Interviewer: What is the target, and where does the binder sit?

Designer: It is FabI, the enoyl-[acyl-carrier-protein] reductase of bacterial fatty acid synthesis. A 90-residue minibinder covers a largely nonpolar surface of helices and a strand. All structures and binding effects here are predicted by computer, not measured.

Interviewer: The target sequence is: MTRENFALANDISSYSLVALAKAGREMLAKNNGAVVAMTYLGSVKVIPNYNLMGVAKASLEANVRYLASALGGQGVRVNAVSAGPIRTLAASGISGFRKMLEQFEKSAPLHKCVTTEEVGNATAFLASDLASGITGEVMYVDAGFNTVAMTGIEE

The starting binder is: MSVEELEEAIRRRIRESGFGIDEDDPDVRRAIRILAVIAQLLRERGVERHLVVVQVSSDDPRVNFVLASAFSALVNEEAGDFLLDHIRRR

Structure prediction before any mutation:
């Protein structure tokens, strides 16, 4: 971990949310806008090889809560979806990604990866008036993976 | 609009941004697909003009801003253009 890599990861994954929300604040307030960010379990649990990104996602999730507080009085809600790995044909060719998907499927209560449609449905719900009472929340769309101890690791 | 048509609309705005973002990057491709699904669902529910959804990516600081702009334009074109102007001033 270098200082430069640390700064870049946080700029990409955490500050970008703050910057976008600030830039769009007026439009969000006028349109009863909802902000939804994408995060990952590595924010709160150690995931092998996720390291810097896990720290950046923890910062992102904190910013979700602080933005929710700051913007709530203007009718703007701010939430996150913590998505499990998504099985796509394009991603199947990435080394290490297939192995991660296999481990995820073994451990997750639903014994499956999640789909883009499942992540999209949850995001659309958080963005809609059906979620009018939800802000500052991190919603897991991960087939339940976050709720169980990892079972594919020999310890 | 189909998810595929929404994906192409997002890709078109990425290309028009002029930042040279690699739309074939696996992380970018995944983000485009997710954003297209979200856009389809929101448009079907009539939430086209009152919502900005921000997607965060891990690759390039500019990618998240461009994706947010491209997505916002599908839901609210004025918001999308505003965000793109913000990115260009950086």
């Amino acid at each position: 971990m270098t200082r430069e890599n640390f700064a870049l990861a946080n700029d990409i994954s955490s500050y970008s949310l703050v910057a976008l929300a600030k830039a769009g604040r007026e439009m969000l307030a006028k349109n009863n806008g909802a902000v939804v960010a994408m995060t990952y379990l590595g924010s709160v649990k150690v995931i092998p090889n996720y390291n810097l990104m896990g720290v950046a996602k923890a910062s992102l999730e904190a910013n979700v809560r602080y933005l929710a507080s700051a913007l709530g009085g203007q009718g703007v809600r701010v939430n996150a979806v913590s998505a499990g790995p998504i099985r796509t044909l394009a991603a199947s060719g990435i080394s290490g990604f297939r192995k991660m998907l296999e481990q995820f499927e073994k451990s997750a209560p639903l014994h499956k990866c999640v789909t883009t449609e499942e992540v999209g449905n949850a995001t659309a719900f958080l963005a809609s008036d059906l979620a009018s009472g939800i802000t500052g929340e991190v919603m897991y769309v991960d087939a339940g993976f976050n709720t169980v101890a990892m079972t594919g690791i020999e310890e | 609009m189909s998810v595929e048509e929404l994906e192409e609309a997002i890709r078109r705005r990425i290309r028009e941004s002029g930042f040279g973002i690699d739309e074939d990057d696996p992380d970018v491709r995944r983000a485009i697909r997710i954003l297209a699904v979200i856009a389809q669902l929101l448009r079907e529910r009539g939430v086209e003009r009152h919502l900005v959804v921000v997607q965060v990516s891990s690759d390039d600081p500019r990618v998240n801003f461009v994706l947010a702009s491209a997505f916002s334009a599908l839901v609210n074109e004025e918001a999308g253009d505003f965000l793109l102007d913000h990115i260009r001033r950086r």

We begin with the binder's isoleucine 38 to threonine. The isoleucine rests against target Gly120 and Thr123.

Designer: This mutation is predicted to strengthen binding greatly, and the candidate becomes the parent sequence. Threonine hydrogen-bonds to the target's Gly120 backbone and touches Thr123 and Ala124. Glycine leaves its backbone accessible, which probably suits a short side chain bearing a hydroxyl.

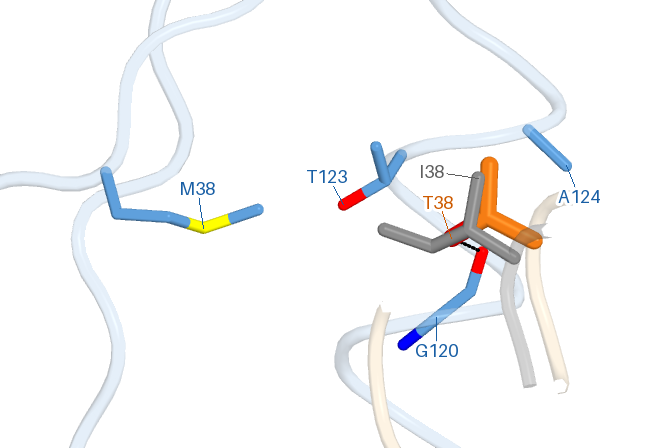
Isoleucine 38 to threonine near target Gly120, Thr123 and Ala124, with the old side chain gray, the new orange and target residues blue. The close-ups each come from a single predicted structure, whose polar contacts are dashed; the text counts only contacts that most of the models share.

Interviewer: What about glutamine 55 to tryptophan with alanine 68 to phenylalanine? The glutamine hydrogen-bonds to target Ser16 and contacts Leu17, Ala37 and Leu60; the alanine meets Leu20.

Designer: The predicted effect is negative. Tryptophan trades those contacts for target Met38, phenylalanine still meets Leu20, and binder Asn64 loses its hydrogen bonds to the target. The added bulk may crowd this patch.

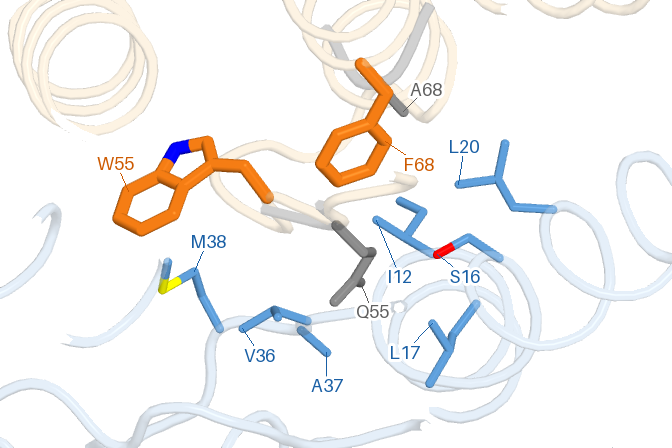
Glutamine 55 to tryptophan and alanine 68 to phenylalanine near target Ser16, Leu20 and Met38.

Interviewer: And aspartate 59 to valine, in a loop that grazes target Ile12?

Designer: It is predicted to be harmless, but ties aren't carried forward. Valine also just brushes that residue, probably burying little surface. Binder Ala79 loses contact with target Met27.

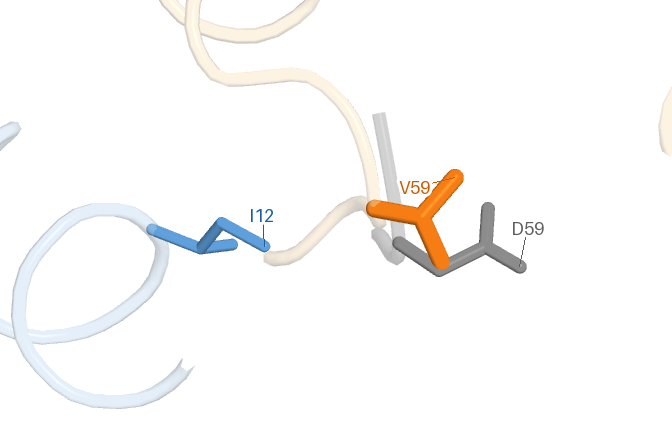
Aspartate 59 to valine near target Ile12.

Interviewer: Next is threonine 38 to glutamine, replacing the hydrogen-bond partner of target Gly120.

Designer: That is predicted to weaken binding severely. Glutamine touches the glycine without the bond, the binder shifts, and its Arg33 loses a salt bridge to target Glu117. The side chain seems too long for the space.

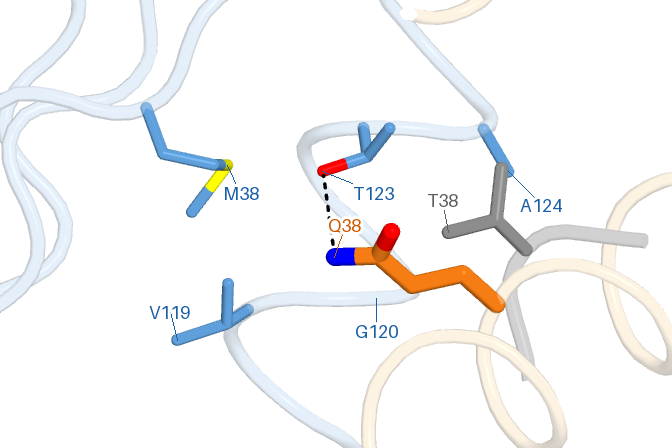
Threonine 38 to glutamine near target Gly120 and Thr123.

Interviewer: How about leucine 42 to valine with proline 61 to valine? The leucine covers target Ala124, Ala127 and Ser128; the proline touches Ile12.

Designer: Together they are predicted to impair binding. Binder Val42 reaches only target Ala124, while binder Val61 meets target Asp11, Ile12 and Ser16. Lost reach at 42 may outweigh the added contacts, though neither mutation is isolated.

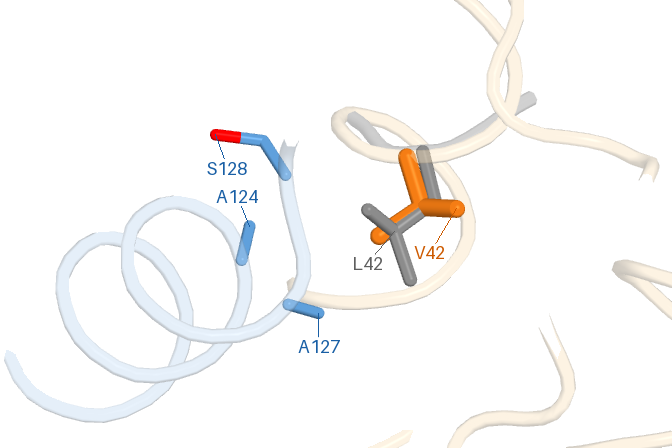
Leucine 42 to valine near target Ala124, Ala127 and Ser128.

Interviewer: Suppose proline 61 to valine comes with arginine 33 to lysine instead. The arginine touches target Thr116 and pairs with Glu117.

Designer: The predicted effect is neutral. Lysine keeps target Thr116 but drops the salt bridge, and valine meets target Ser16. The bridge looks dispensable, and suspicion for the previous result falls further on position 42.

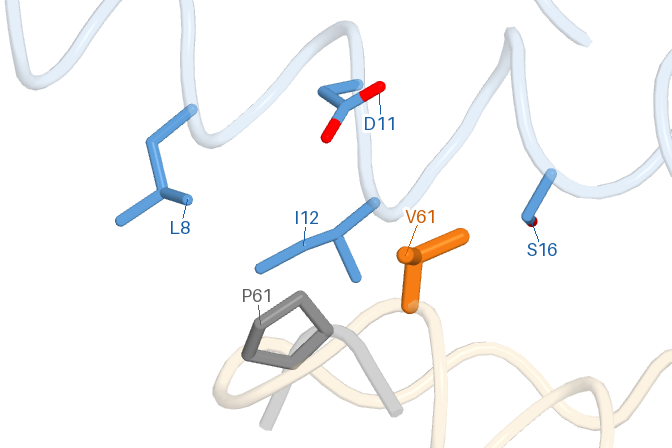
Proline 61 to valine near target Ile12 and Ser16.

Interviewer: What of isoleucine 34 to valine with arginine 45 to valine? The isoleucine sits against target Thr116 and Val119, the arginine against Leu130.

Designer: This candidate is predicted to be harmful. Position 34 keeps its partners, but 45 has no stable contact, and binder Asn64 leaves target Ser16. Either shortening could loosen the fit.

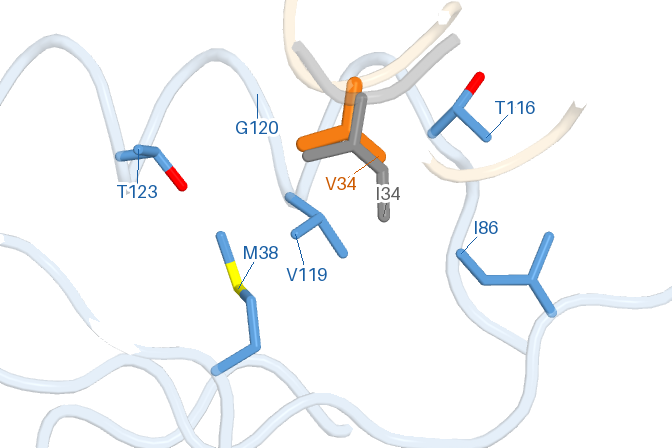
Isoleucine 34 to valine near target Thr116 and Val119.

Interviewer: Now arginine 49 to asparagine with glutamine 55 to glutamate. The arginine skims target Asn31; the glutamine hydrogen-bonds to Ser16.

Designer: Predicted binding is about unchanged, so neither is kept. Asparagine hydrogen-bonds to the target backbone at Asn31 and Ala34, and glutamate forms a salt bridge with target Lys57. Lost contacts and the cost of burying polar groups may cancel these gains.

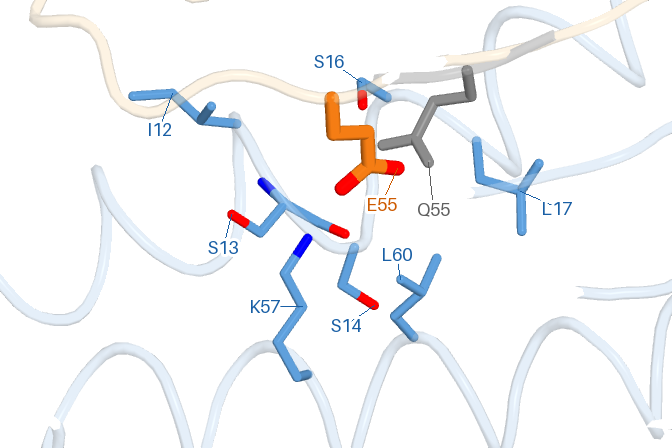
Glutamine 55 to glutamate near target Ser13, Ser16 and Lys57, with the old binder overlaid on the new pose.

Interviewer: What does threonine 38 to histidine do, where threonine bonds to target Gly120?

Designer: Its predicted effect is strongly negative. The ring leans on target Val119 and Gly120 without that hydrogen bond, and the binder moves. As with glutamine, size is the likely problem.

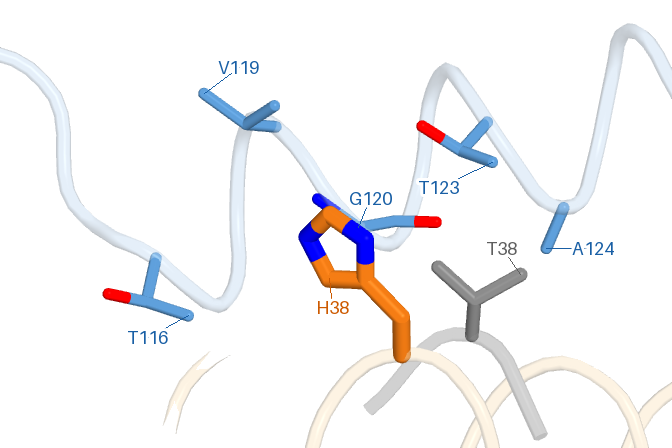
Threonine 38 to histidine near target Val119 and Gly120.

Interviewer: And valine 37 to isoleucine? The valine contacts target Glu117 and Gly120.

Designer: It is predicted to be harmless, and the parent sequence stays. Isoleucine also reaches target Thr116, so there seems to be room for the extra carbon but little reward.

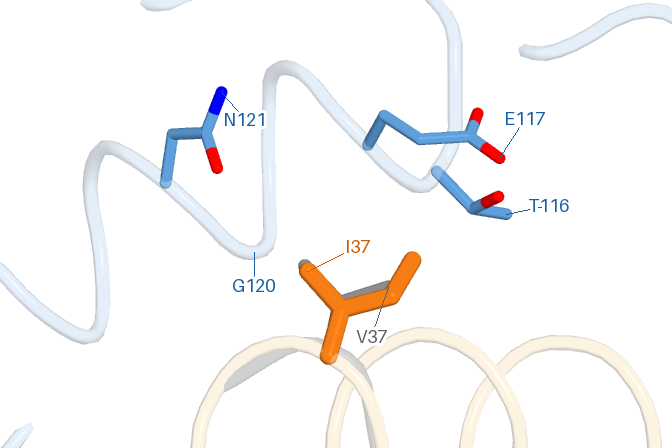
Valine 37 to isoleucine near target Thr116, Glu117 and Gly120.

Interviewer: Consider leucine 41 to arginine. The leucine lies on target Asn121 and Ala124.

Designer: The predicted effect is neutral, so leucine remains. Arginine keeps target Ala124, hydrogen-bonds to Asn121 and forms a salt bridge with Glu117. Competition from water may leave those polar links little net value.

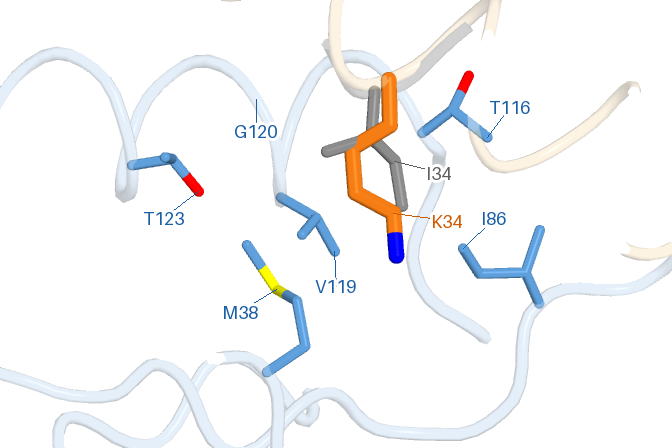
Isoleucine 34 to lysine near target Thr116 and Val119.

Interviewer: Between those last two candidates comes isoleucine 34 to lysine with phenylalanine 65 to tyrosine. The isoleucine touches target Thr116 and Val119, the phenylalanine Ala19 and Leu20. How does it compare?

Designer: Unlike the arginine candidate, it is predicted to weaken binding greatly against the parent sequence. Lysine keeps only target Val119, while tyrosine adds target Ser16 and binder Asn64 loses it. A charge may be harder to accommodate at 34 than at 41, but tyrosine could contribute too.

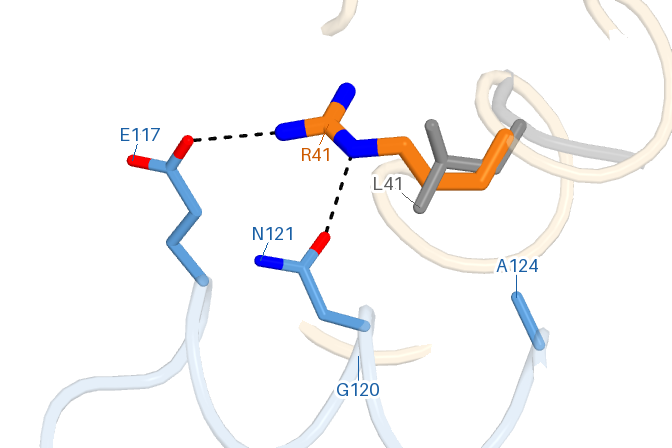
Leucine 41 to arginine near target Glu117, Asn121 and Ala124.

Interviewer: What about threonine 38 to histidine with leucine 41 to tyrosine? The old pair covers target Gly120, Asn121, Thr123 and Ala124.

Designer: It is predicted to be very harmful. The binder can't be placed reliably, so there are no contacts to interpret. Histidine alone already carries a large predicted penalty, leaving tyrosine's role unclear.

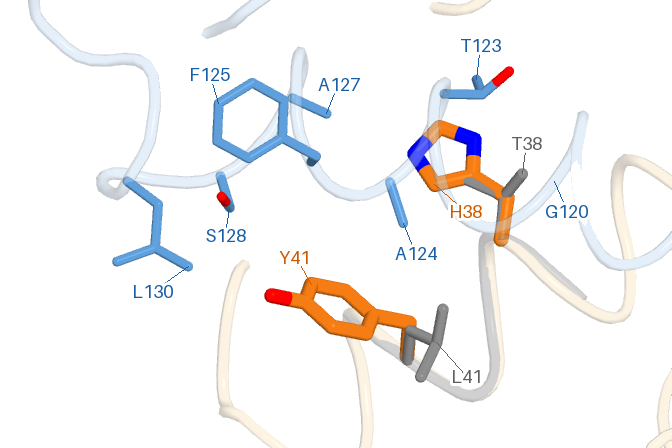
Threonine 38 to histidine and leucine 41 to tyrosine with target Gly120, Thr123 and Ala124.

Interviewer: Take arginine 49 to asparagine with phenylalanine 65 to glutamate. The arginine hardly reaches target Asn31; the phenylalanine rests on Ala19 and Leu20.

Designer: The pair is predicted to improve binding, and both enter the parent sequence. Asparagine hydrogen-bonds to the target's Met27 backbone, and glutamate touches target Ser16 and Leu20. Binder Leu51 gains a backbone hydrogen bond with target Val36. Better strand pairing may explain the gain, but neither mutation can take sole credit.

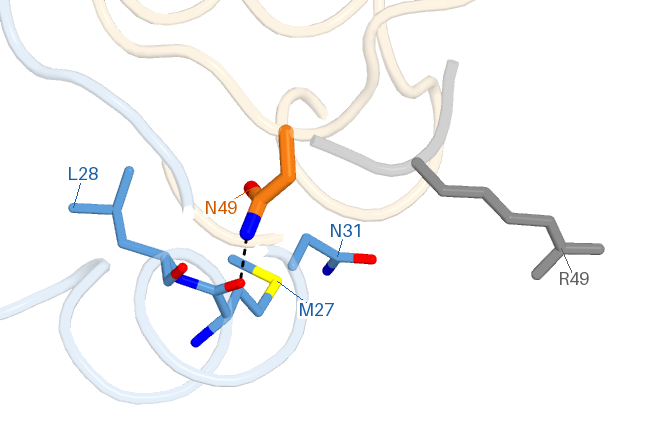
Arginine 49 to asparagine near target Met27, Leu28 and Asn31, with the old binder overlaid on the new pose.

Interviewer: And histidine 50 to alanine? The histidine contacts target Ala34 and Ala127, hydrogen-bonding to the latter's backbone.

Designer: It is predicted to be helpful and is kept. Alanine makes only glancing contact, but binder Asn49 now reaches target Leu28, and binder Leu51 reaches target Ala21. Removing the ring probably lets the strand settle closer.

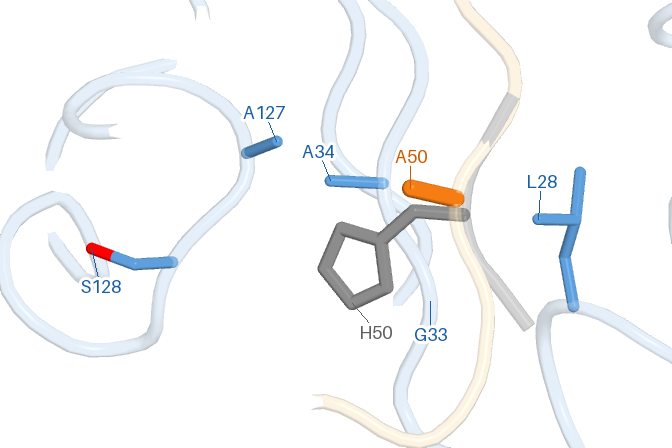
Histidine 50 to alanine near target Leu28, Ala34 and Ala127.

Interviewer: Which candidate is best overall?

Designer: That last one, carrying Thr38, Asn49, Ala50 and Glu65, is predicted to bind far better than the start. Its sequence is: MSVEELEEAIRRRIRESGFGIDEDDPDVRRAIRILAVTAQLLRERGVENALVVVQVSSDDPRVNEVLASAFSALVNEEAGDFLLDHIRRR

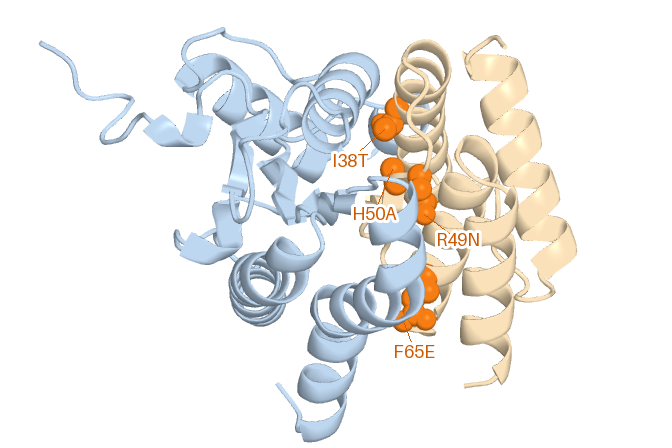
The final complex, with the target pale blue, the binder pale orange and side chains differing from the start as orange spheres.

Interviewer: So what does this target want from a binder?

Designer: The predictions favor a helix fitted closely around target Gly120, with a small hydrogen-bond donor, threonine, at binder position 38. Around it they favor nonpolar side chains at 34, 37 and 42 and a long one at 45, although the evidence for 34, 42 and 45 comes from paired mutations. Position 41 accepts leucine or arginine.

They also favor a binder strand paired with the target's, with asparagine at 49, a small residue at 50 and leucine at 51. They argue against long or bulky residues at 38 and, less certainly, a charge at 34 or large rings at 55 and 68. Added salt bridges bring no clear predicted gain.